# Shaping a nanobody against a CheY-like protein

The target is a CheY-like chemotaxis protein from Rufibacter, possibly a single domain of it.

Target sequence: MRKLESILLVDDDPTSLFIAKNIVKRHQVAERIFAAHSGVEAIQLLRSACGKGQDSIICPTLVMVDVRMPDMDGFQFVEAMRALTAPIVPVVAMLSSHDYDRDKKKAKHLGIEAFLQKPLTGESFREFLLSAGLTSGIK

Starting nanobody: EVQLVESGGGLVQPGGSLRLSCAASGGTFSIYQMGWFRQAPGKEREFVAAIDRRSGSAAYADSVKGRFTISADNSKNTAYLQMNSLKPEDTAVYYCAKLLGRRPHDWGQGTLVTVSS

Modelled complex:
């Protein structure tokens, strides 16, 4: 599998973001890793990376986003991101500290590709990569 | 592993129409984004059209805008490419692909479209 051009990580908790960034970096699945500390910051980054201008050359292939964030939660962020990046949108993995059925049902209803529990681990990330077909032939 | 099977190719006169189908099966990951690509003799494979099945949003190469329409039937895991006002330069092998973001990931085996008198 060819490396992804970029991954965007969105989490308002600096510790969670640091952990996720290091796990993603260690697996070497992307050329670039971007991080945002809020949904609003992430939208600004996506507008420049995925916009219609000639300088929008690196739109993330994968976005990993925290469900619970102040002001703009993960679901609100995904809706805004998809409107901004349509017609072809990034793959989404949501991260949650809680195992609430309502969040999992909402994610499924919105066609969110993955729902993972925080903290992200090497194991859970690898399982996600395998299920999504993001690992180049492991053999 | 996702399997993609194209059908509907054939010989058609200039100005004619064809409808291609791409049936997707297998794999454990949901297939939300599908696209069509084509490869003319001696040329590299090029993008034709893509659709996100969740929203119905579609993108097209400039060379086919207004003539081709991509659609999907979510109940059948099938994408369609309606090709109208066909030209000789549309002659190619057409490939269906599962997209991951903006990148093709899994490919079908292709179906030949020939536009000729």
């Amino acid at each position: 599998m060819r490396k992804l051009e970029s991954i965007l990580l969105v989490d308002d908790d600096p510790t969670s973001l640091f952990i996720a960034k290091n796990i993603v970096k260690r697996h070497q699945v992307a050329e670039r890793i971007f991080a945002a500390h809020s949904g609003v910051e992430a939208i600004q980054l996506l507008r420049s990376a995925c916009g219609k201008g000639q300088d929008s050359i690196i739109c993330p292939t994968l976005v990993m986003v925290d469900v619970r964030m102040p002001d703009m939660d993960g679901f609100q962020f995904v809706e805004a991101m998809r409107a901004l990046t349509a017609p072809i949108v990034p793959v989404v993995a949501m991260l949650s500290s809680h195992d609430y059925d309502r969040d999992k049902k909402k994610a499924k209803h919105l066609g969110i590709e993955a729902f993972l529990q925080k903290p992200l681990t090497g194991e859970s990330f690898r399982e996600f990569l395998l299920s999504a077909g993001l690992t180049s032939g492991i053999k | 592993e996702v399997q993609l099977v194209e059908s509907g190719g054939g010989l058609v006169q200039p100005g004619g129409s064809l409808r291609l189908s791409c049936a997707a099966s297998g794999g454990t990951f949901s297939i939300y984004q599908m696209g069509w690509f084509r490869q003319a003799p001696g040329k590299e494979r090029e993008f034709v059209a893509a659709i996100d099945r969740r929203s119905g949003s579609a993108a097209y190469a400039d060379s086919v805008k207004g003539r081709f329409t991509i659609s999907a039937d979510n109940s059948k895991n099938t994408a369609y490419l309606q090709m109208n006002s066909l030209k000789p330069e549309d002659t190619a092998v057409y490939y269906c692909a599962k997209l991951l973001g903006r990148r093709p990931h899994d490919w079908g085996q292709g179906t030949l479209v020939t536009v000729s008198s």

Residues are numbered sequentially along each chain, without an antibody numbering scheme. Every structure and binding outcome here is computed rather than measured.

The starting design, our first lead, uses all three binding loops. In CDR1, F29 rests on target E113, S131 and A132. In CDR2, R54 forms a salt bridge with target E113. In CDR3, L100 lies against target V91 and L134. Several binder residues gather around target P87 and I88. Each candidate mutates the current lead and is compared with it.

## 1. S55G/H105A

Binder S55 in CDR2 has no lasting contact, while H105 in CDR3 touches target M1 and hydrogen-bonds to the G133 backbone. With S55G/H105A, the predicted association seems to deteriorate. Neither new residue holds a contact. Lost histidine contacts or a more flexible CDR2 could contribute, but the two cannot be separated. The lead stands.

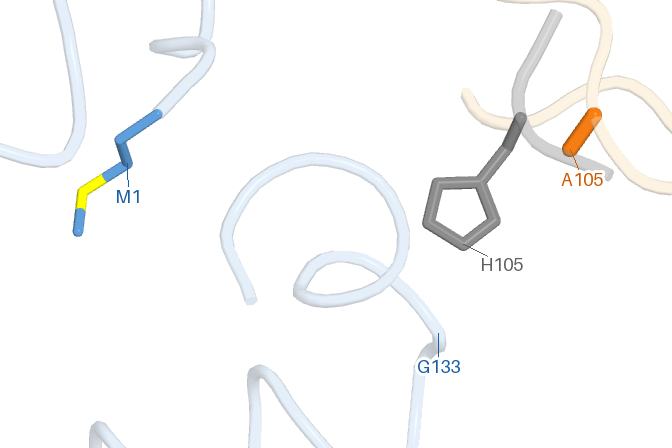
H105A near target M1 and G133, with the old side chain gray, the new one orange and target residues blue. Each close-up shows one of several predicted models, with close polar atoms joined by dashes; the description keeps to bonds found in a majority of the models.

## 2. I51L/R103K

Binder I51 grazes target I88, and R103 forms a salt bridge with target E5. The variant shows poorer predicted binding and is dropped. L51 still grazes I88, K103 only brushes target K3 and E5, and binder Q33 gains contact with target V89. Lysine keeps the charge without keeping the bridge, though I51L may equally be responsible.

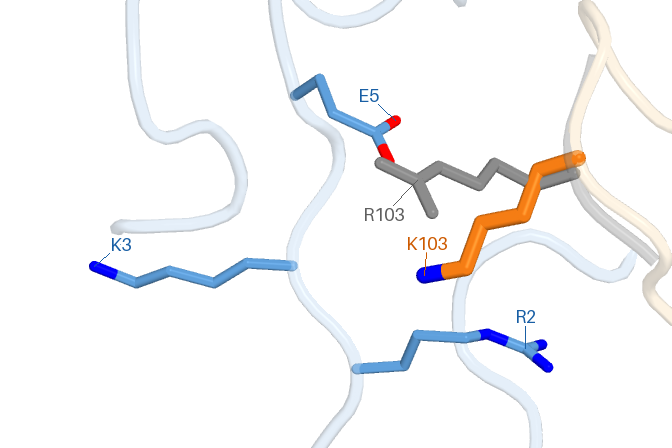
R103K beside target R2, K3 and E5.

## 3. S57A/G101S/H105V

Binder S57 rests on target P87, G101 skims target T61, I88, V89 and V91, and H105 contacts target M1 and G133. Under these mutations, predicted affinity goes up, and all three enter the lead.

A57 stays on P87, while V105 makes only glancing contacts. S101 packs against T61 and hydrogen-bonds to the V89 backbone. Binder F29 also gains target F128, and L100 gains A132, although Q33 and R103 each lose some packing. Serine plausibly anchors CDR3, but its contribution is not isolated.

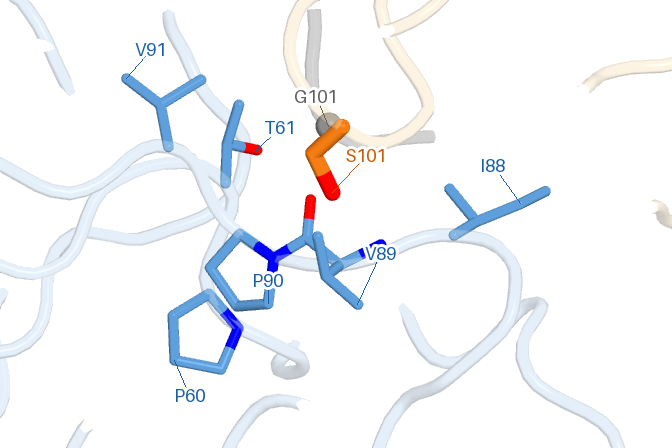
G101S among target T61, I88, V89 and V91.

## 4. A57V/L100M/S101V

Binder A57 touches target P87, L100 covers target V91, A132 and L134, and S101 bonds to the target V89 backbone. With these mutations, the predicted association seems to deteriorate sharply. No reliable pose emerges, so new contacts are unknown. Valine lacks serine's hydroxyl, and flexible methionine may fit less snugly than leucine. The lead is unchanged.

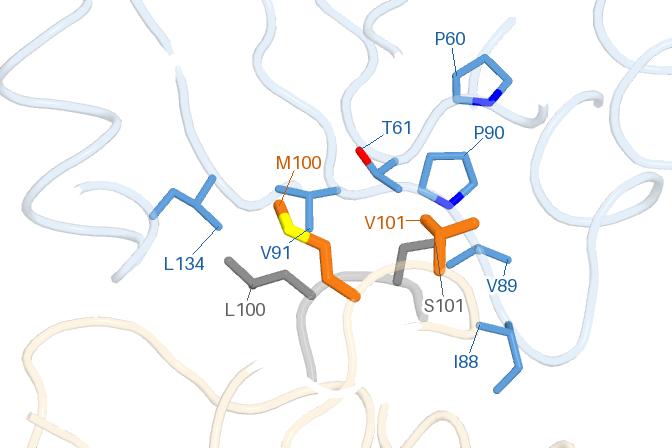
S101V and L100M near target T61, V89, V91 and L134.

## 5. L100A/R102G/R103F

In CDR3, L100 sits on the target's hydrophobic V91/L134 patch, R102 touches target I88, and R103 bonds to the backbone of target R2 and K3. The variant shows much poorer predicted binding, lacks a dependable pose and is discarded. Shrinking L100 and removing the R102 side chain probably strips away packing surface.

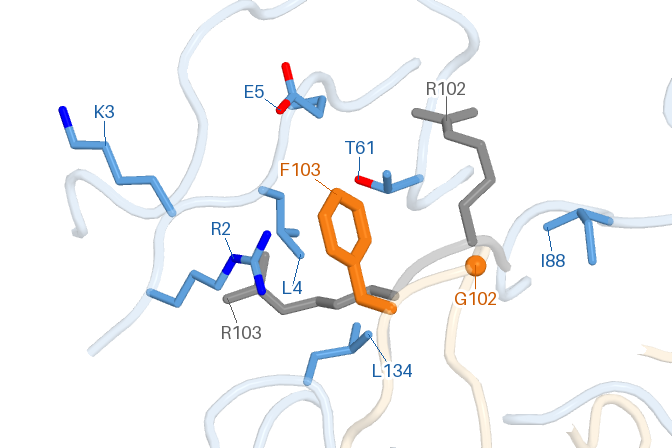
R103F and R102G near target R2, K3, E5 and I88.

## 6. Y32N/R54D/A58L

Binder Y32 and R54 both contact target G111 and E113, and A58 grazes target P87. Under these mutations, predicted affinity falls steeply, and the lead stays. The pose is uncertain, but aspartate would put a negative charge where arginine paired with E113, and asparagine offers less surface than tyrosine.

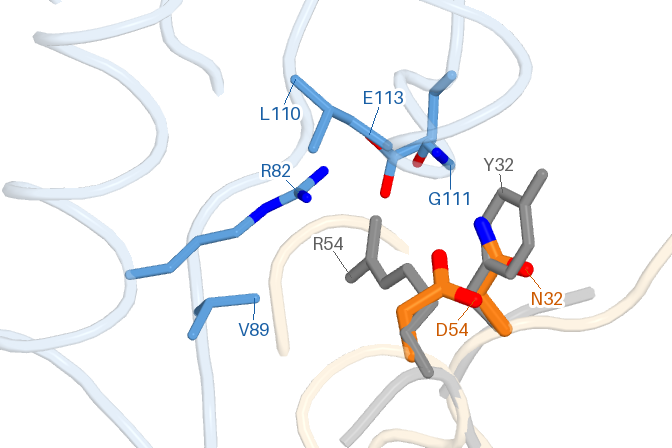
R54D and Y32N, laid onto the lead's pose, near target R82, G111 and E113.

## 7. Q33V/R54F/A57L

Binder Q33 bonds to the target V89 backbone, R54 engages target G111 and E113, and A57 meets target P87. With these mutations, the predicted association seems far weaker, with no trustworthy pose. Greasier side chains cannot supply the polar bonds of Q33 and R54, which may explain the loss. None is kept.

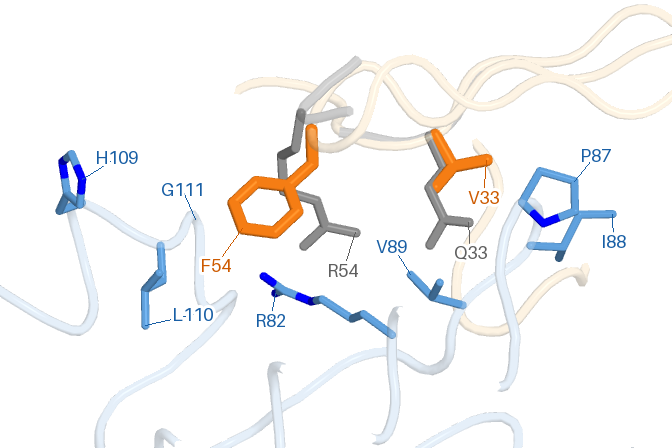
R54F and Q33V, laid onto the lead's pose, near target R82, V89 and G111.

## 8. F29Y/S101G

Binder F29 lies against target E113, F128, S131 and A132, and S101 engages target T61 and V89. The variant shows poorer predicted binding and is set aside. Y29 keeps S131, reaches target G133 and hydrogen-bonds to S136, but leaves its other partners. G101 loses the V89 bond, and binder L100 and R103 each lose packing. One new hydrogen bond apparently fails to offset these losses.

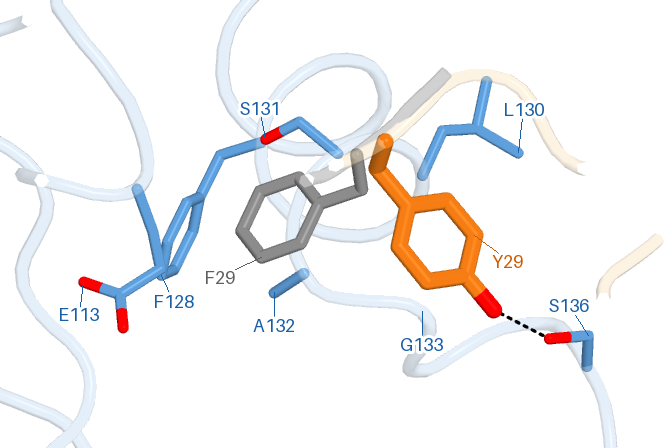
F29Y near target E113, F128, S131, A132 and S136.

## 9. D52S/L100I

Binder D52 brushes target P87 and V89, while L100 covers target V91, A132 and L134. Under D52S/L100I, predicted affinity drops heavily, and no credible pose remains. Isoleucine branches closer to the backbone than leucine and may fit poorly, or D52 may support the shape of CDR2. The lead holds.

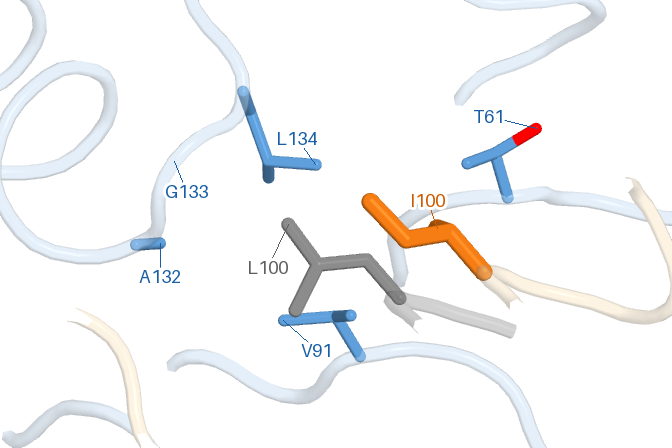
L100I beside target V91, A132 and L134.

## 10. D52M/A57Y/A59L

In CDR2, D52 skims target P87 and V89, A57 rests on P87, and A59 touches target I88. With these mutations, the predicted association seems to deteriorate greatly. The variant cannot be placed reliably and is dropped. All three side chains grow, so crowding against this target loop is a reasonable guess.

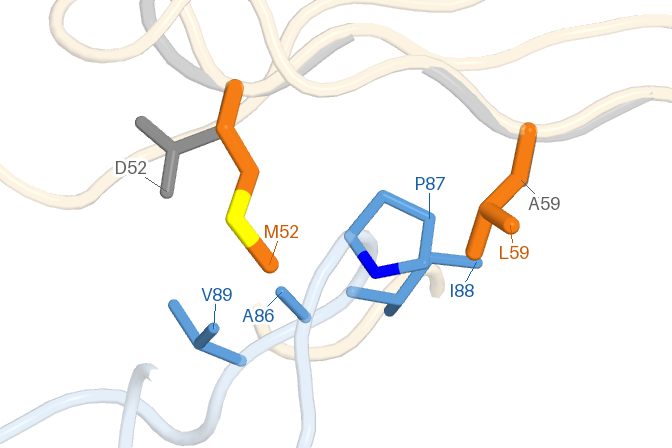
A59L and D52M, laid onto the lead's pose, near target P87, I88 and V89.

## 11. T28I/F29Y/L100Y

Binder T28 grazes target S131, F29 contacts target F128 and its neighbors, and L100 covers target V91 and L134. The variant shows far poorer predicted binding, without a settled pose. Tyrosines at 29 and 100 may be too large or polar for these sites. The lead is retained.

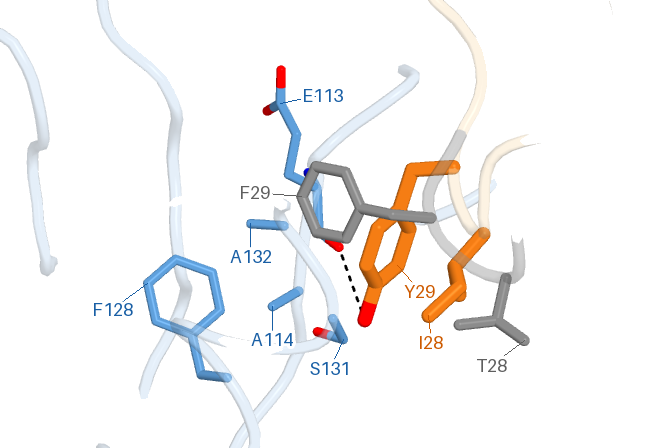
F29Y and T28I near target E113, F128, S131 and A132.

## 12. A58G/V105S

Binder A58 lightly touches target P87, and V105 skims target A132, G133 and L134. Under A58G/V105S, predicted affinity goes up, and both join the lead. G58 still grazes P87, S105 holds no contact, and binder A59, L100 and R102 each lose some packing. The contacts do not explain the gain.

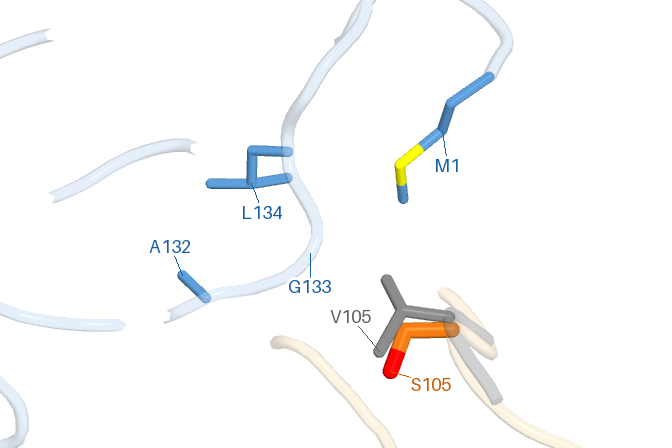
V105S near target A132, G133 and L134.

## 13. Q33P/G58E/R103K

Binder Q33 bonds to the target V89 backbone and G58 grazes target P87. R103 now lies along target M1 to L4 and pairs with E5. With these mutations, the predicted association seems much weaker, and the pose is unresolved. Proline cannot donate glutamine's hydrogen bond, and replacing glycine may strain CDR2. The lead carries on.

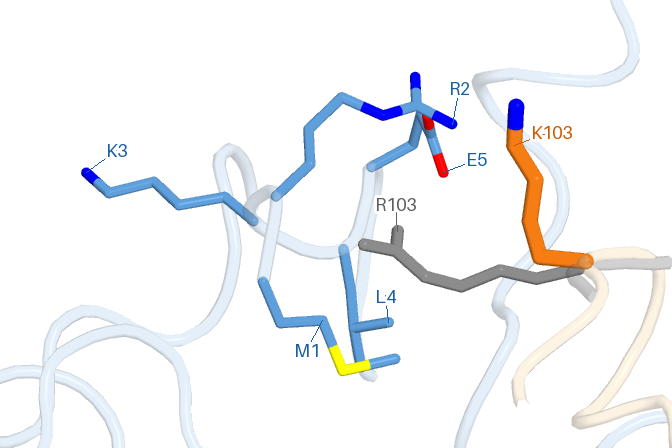
R103K, laid onto the lead's pose, along target M1 to E5.

## 14. S30R/R103L

Binder S30 in CDR1 has no stable contact. R103 engages the target's N-terminus and E5, close to the like-charged R2. The variant shows better predicted binding and becomes the lead.

R30 makes no lasting contact, L103 brushes target L4, T61 and L134, and binder K98 gains a hydrogen bond to the target A132 backbone. Removing a positive charge near R2 may help, although S30R could also contribute. Binder R102 now pairs with target E5, so a bridge from position 103 appears dispensable.

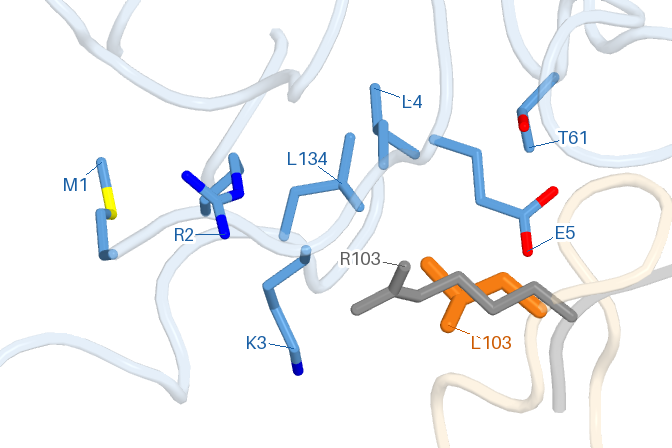
R103L near target R2, L4, E5, T61 and L134.

## 15. Y32W/D52N/G58L

Binder Y32 rests on target G111 and E113, while D52 and G58 graze the target loop around P87. Under these mutations, predicted affinity goes down sharply, leaving no convincing pose. Added bulk at 32 or 58, or the lost charge at 52, could be responsible. The lead is unchanged.

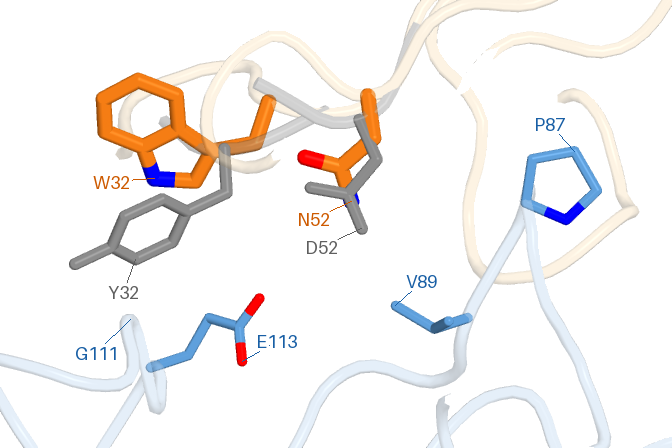
Y32W and D52N near target P87, V89, G111 and E113.

## 16. F29P/L100V/L103F

Binder F29 and L100 cover the target surface around F128, A132, V91 and L134, and L103 brushes target L4, T61 and L134. With these mutations, the predicted association seems to deteriorate severely, and the lead stays. P29 keeps only S131, and V100 only L134. F103 packs on target R2, E5 and T61, but the hydrogen bonds from binder K98 and S101 vanish. Shrinking two hydrophobic anchors probably loosens the interface.

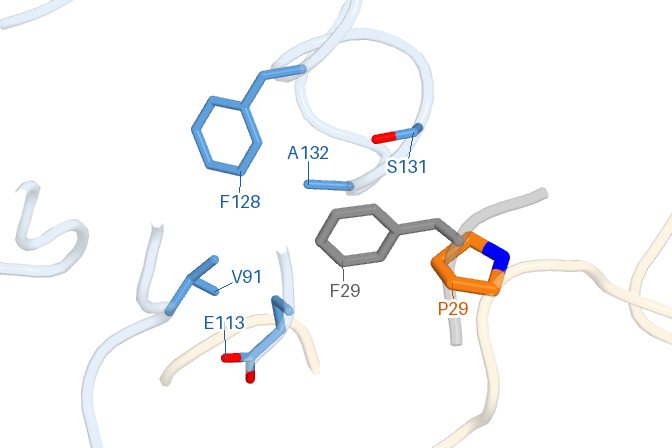
F29P near target E113, F128, S131 and A132.

## What this target wants

The best design is candidate 14, carrying S30R/S57A/A58G/G101S/R103L/H105S. It is predicted to bind far better than the start, with a confidently modelled interface.

Final sequence: EVQLVESGGGLVQPGGSLRLSCAASGGTFRIYQMGWFRQAPGKEREFVAAIDRRSGAGAYADSVKGRFTISADNSKNTAYLQMNSLKPEDTAVYYCAKLLSRLPSDWGQGTLVTVSS

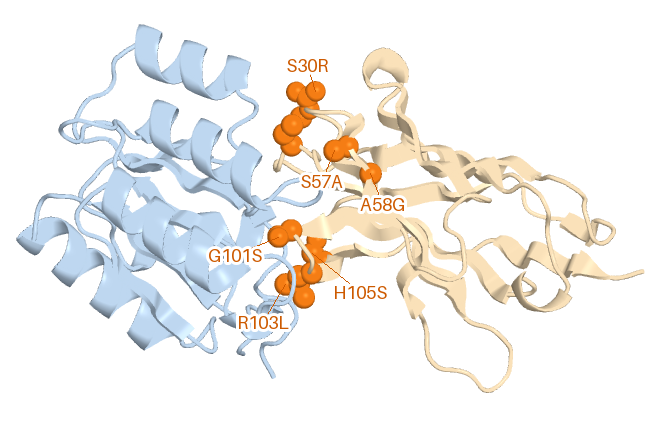
The final complex, with the target pale blue, the binder pale orange and side chains that differ from the start as orange spheres.

The predictions favor two hydrophobic anchors on the binder: phenylalanine at 29 against target F128 and A132, and leucine at 100 against target V91 and L134. Y32 adds aromatic packing on target G111 and E113.

Around these, they favor polar side chains that bond to the target's backbone: Q33 and S101 to V89, R54 to G111, K98 to A132, and R102 to S56 and C59. The two arginines also pair with acidic target residues, R54 with E113 and R102 with E5. Small residues suit binder positions 57 to 59 beside target P87 and I88, while 103 accepts leucine and 105 needs no contact.

The predictions argue against reshaping either anchor, replacing R54 or D52, and adding bulk near target P87. Because every candidate combines mutations, these preferences are inferences from patterns across candidates.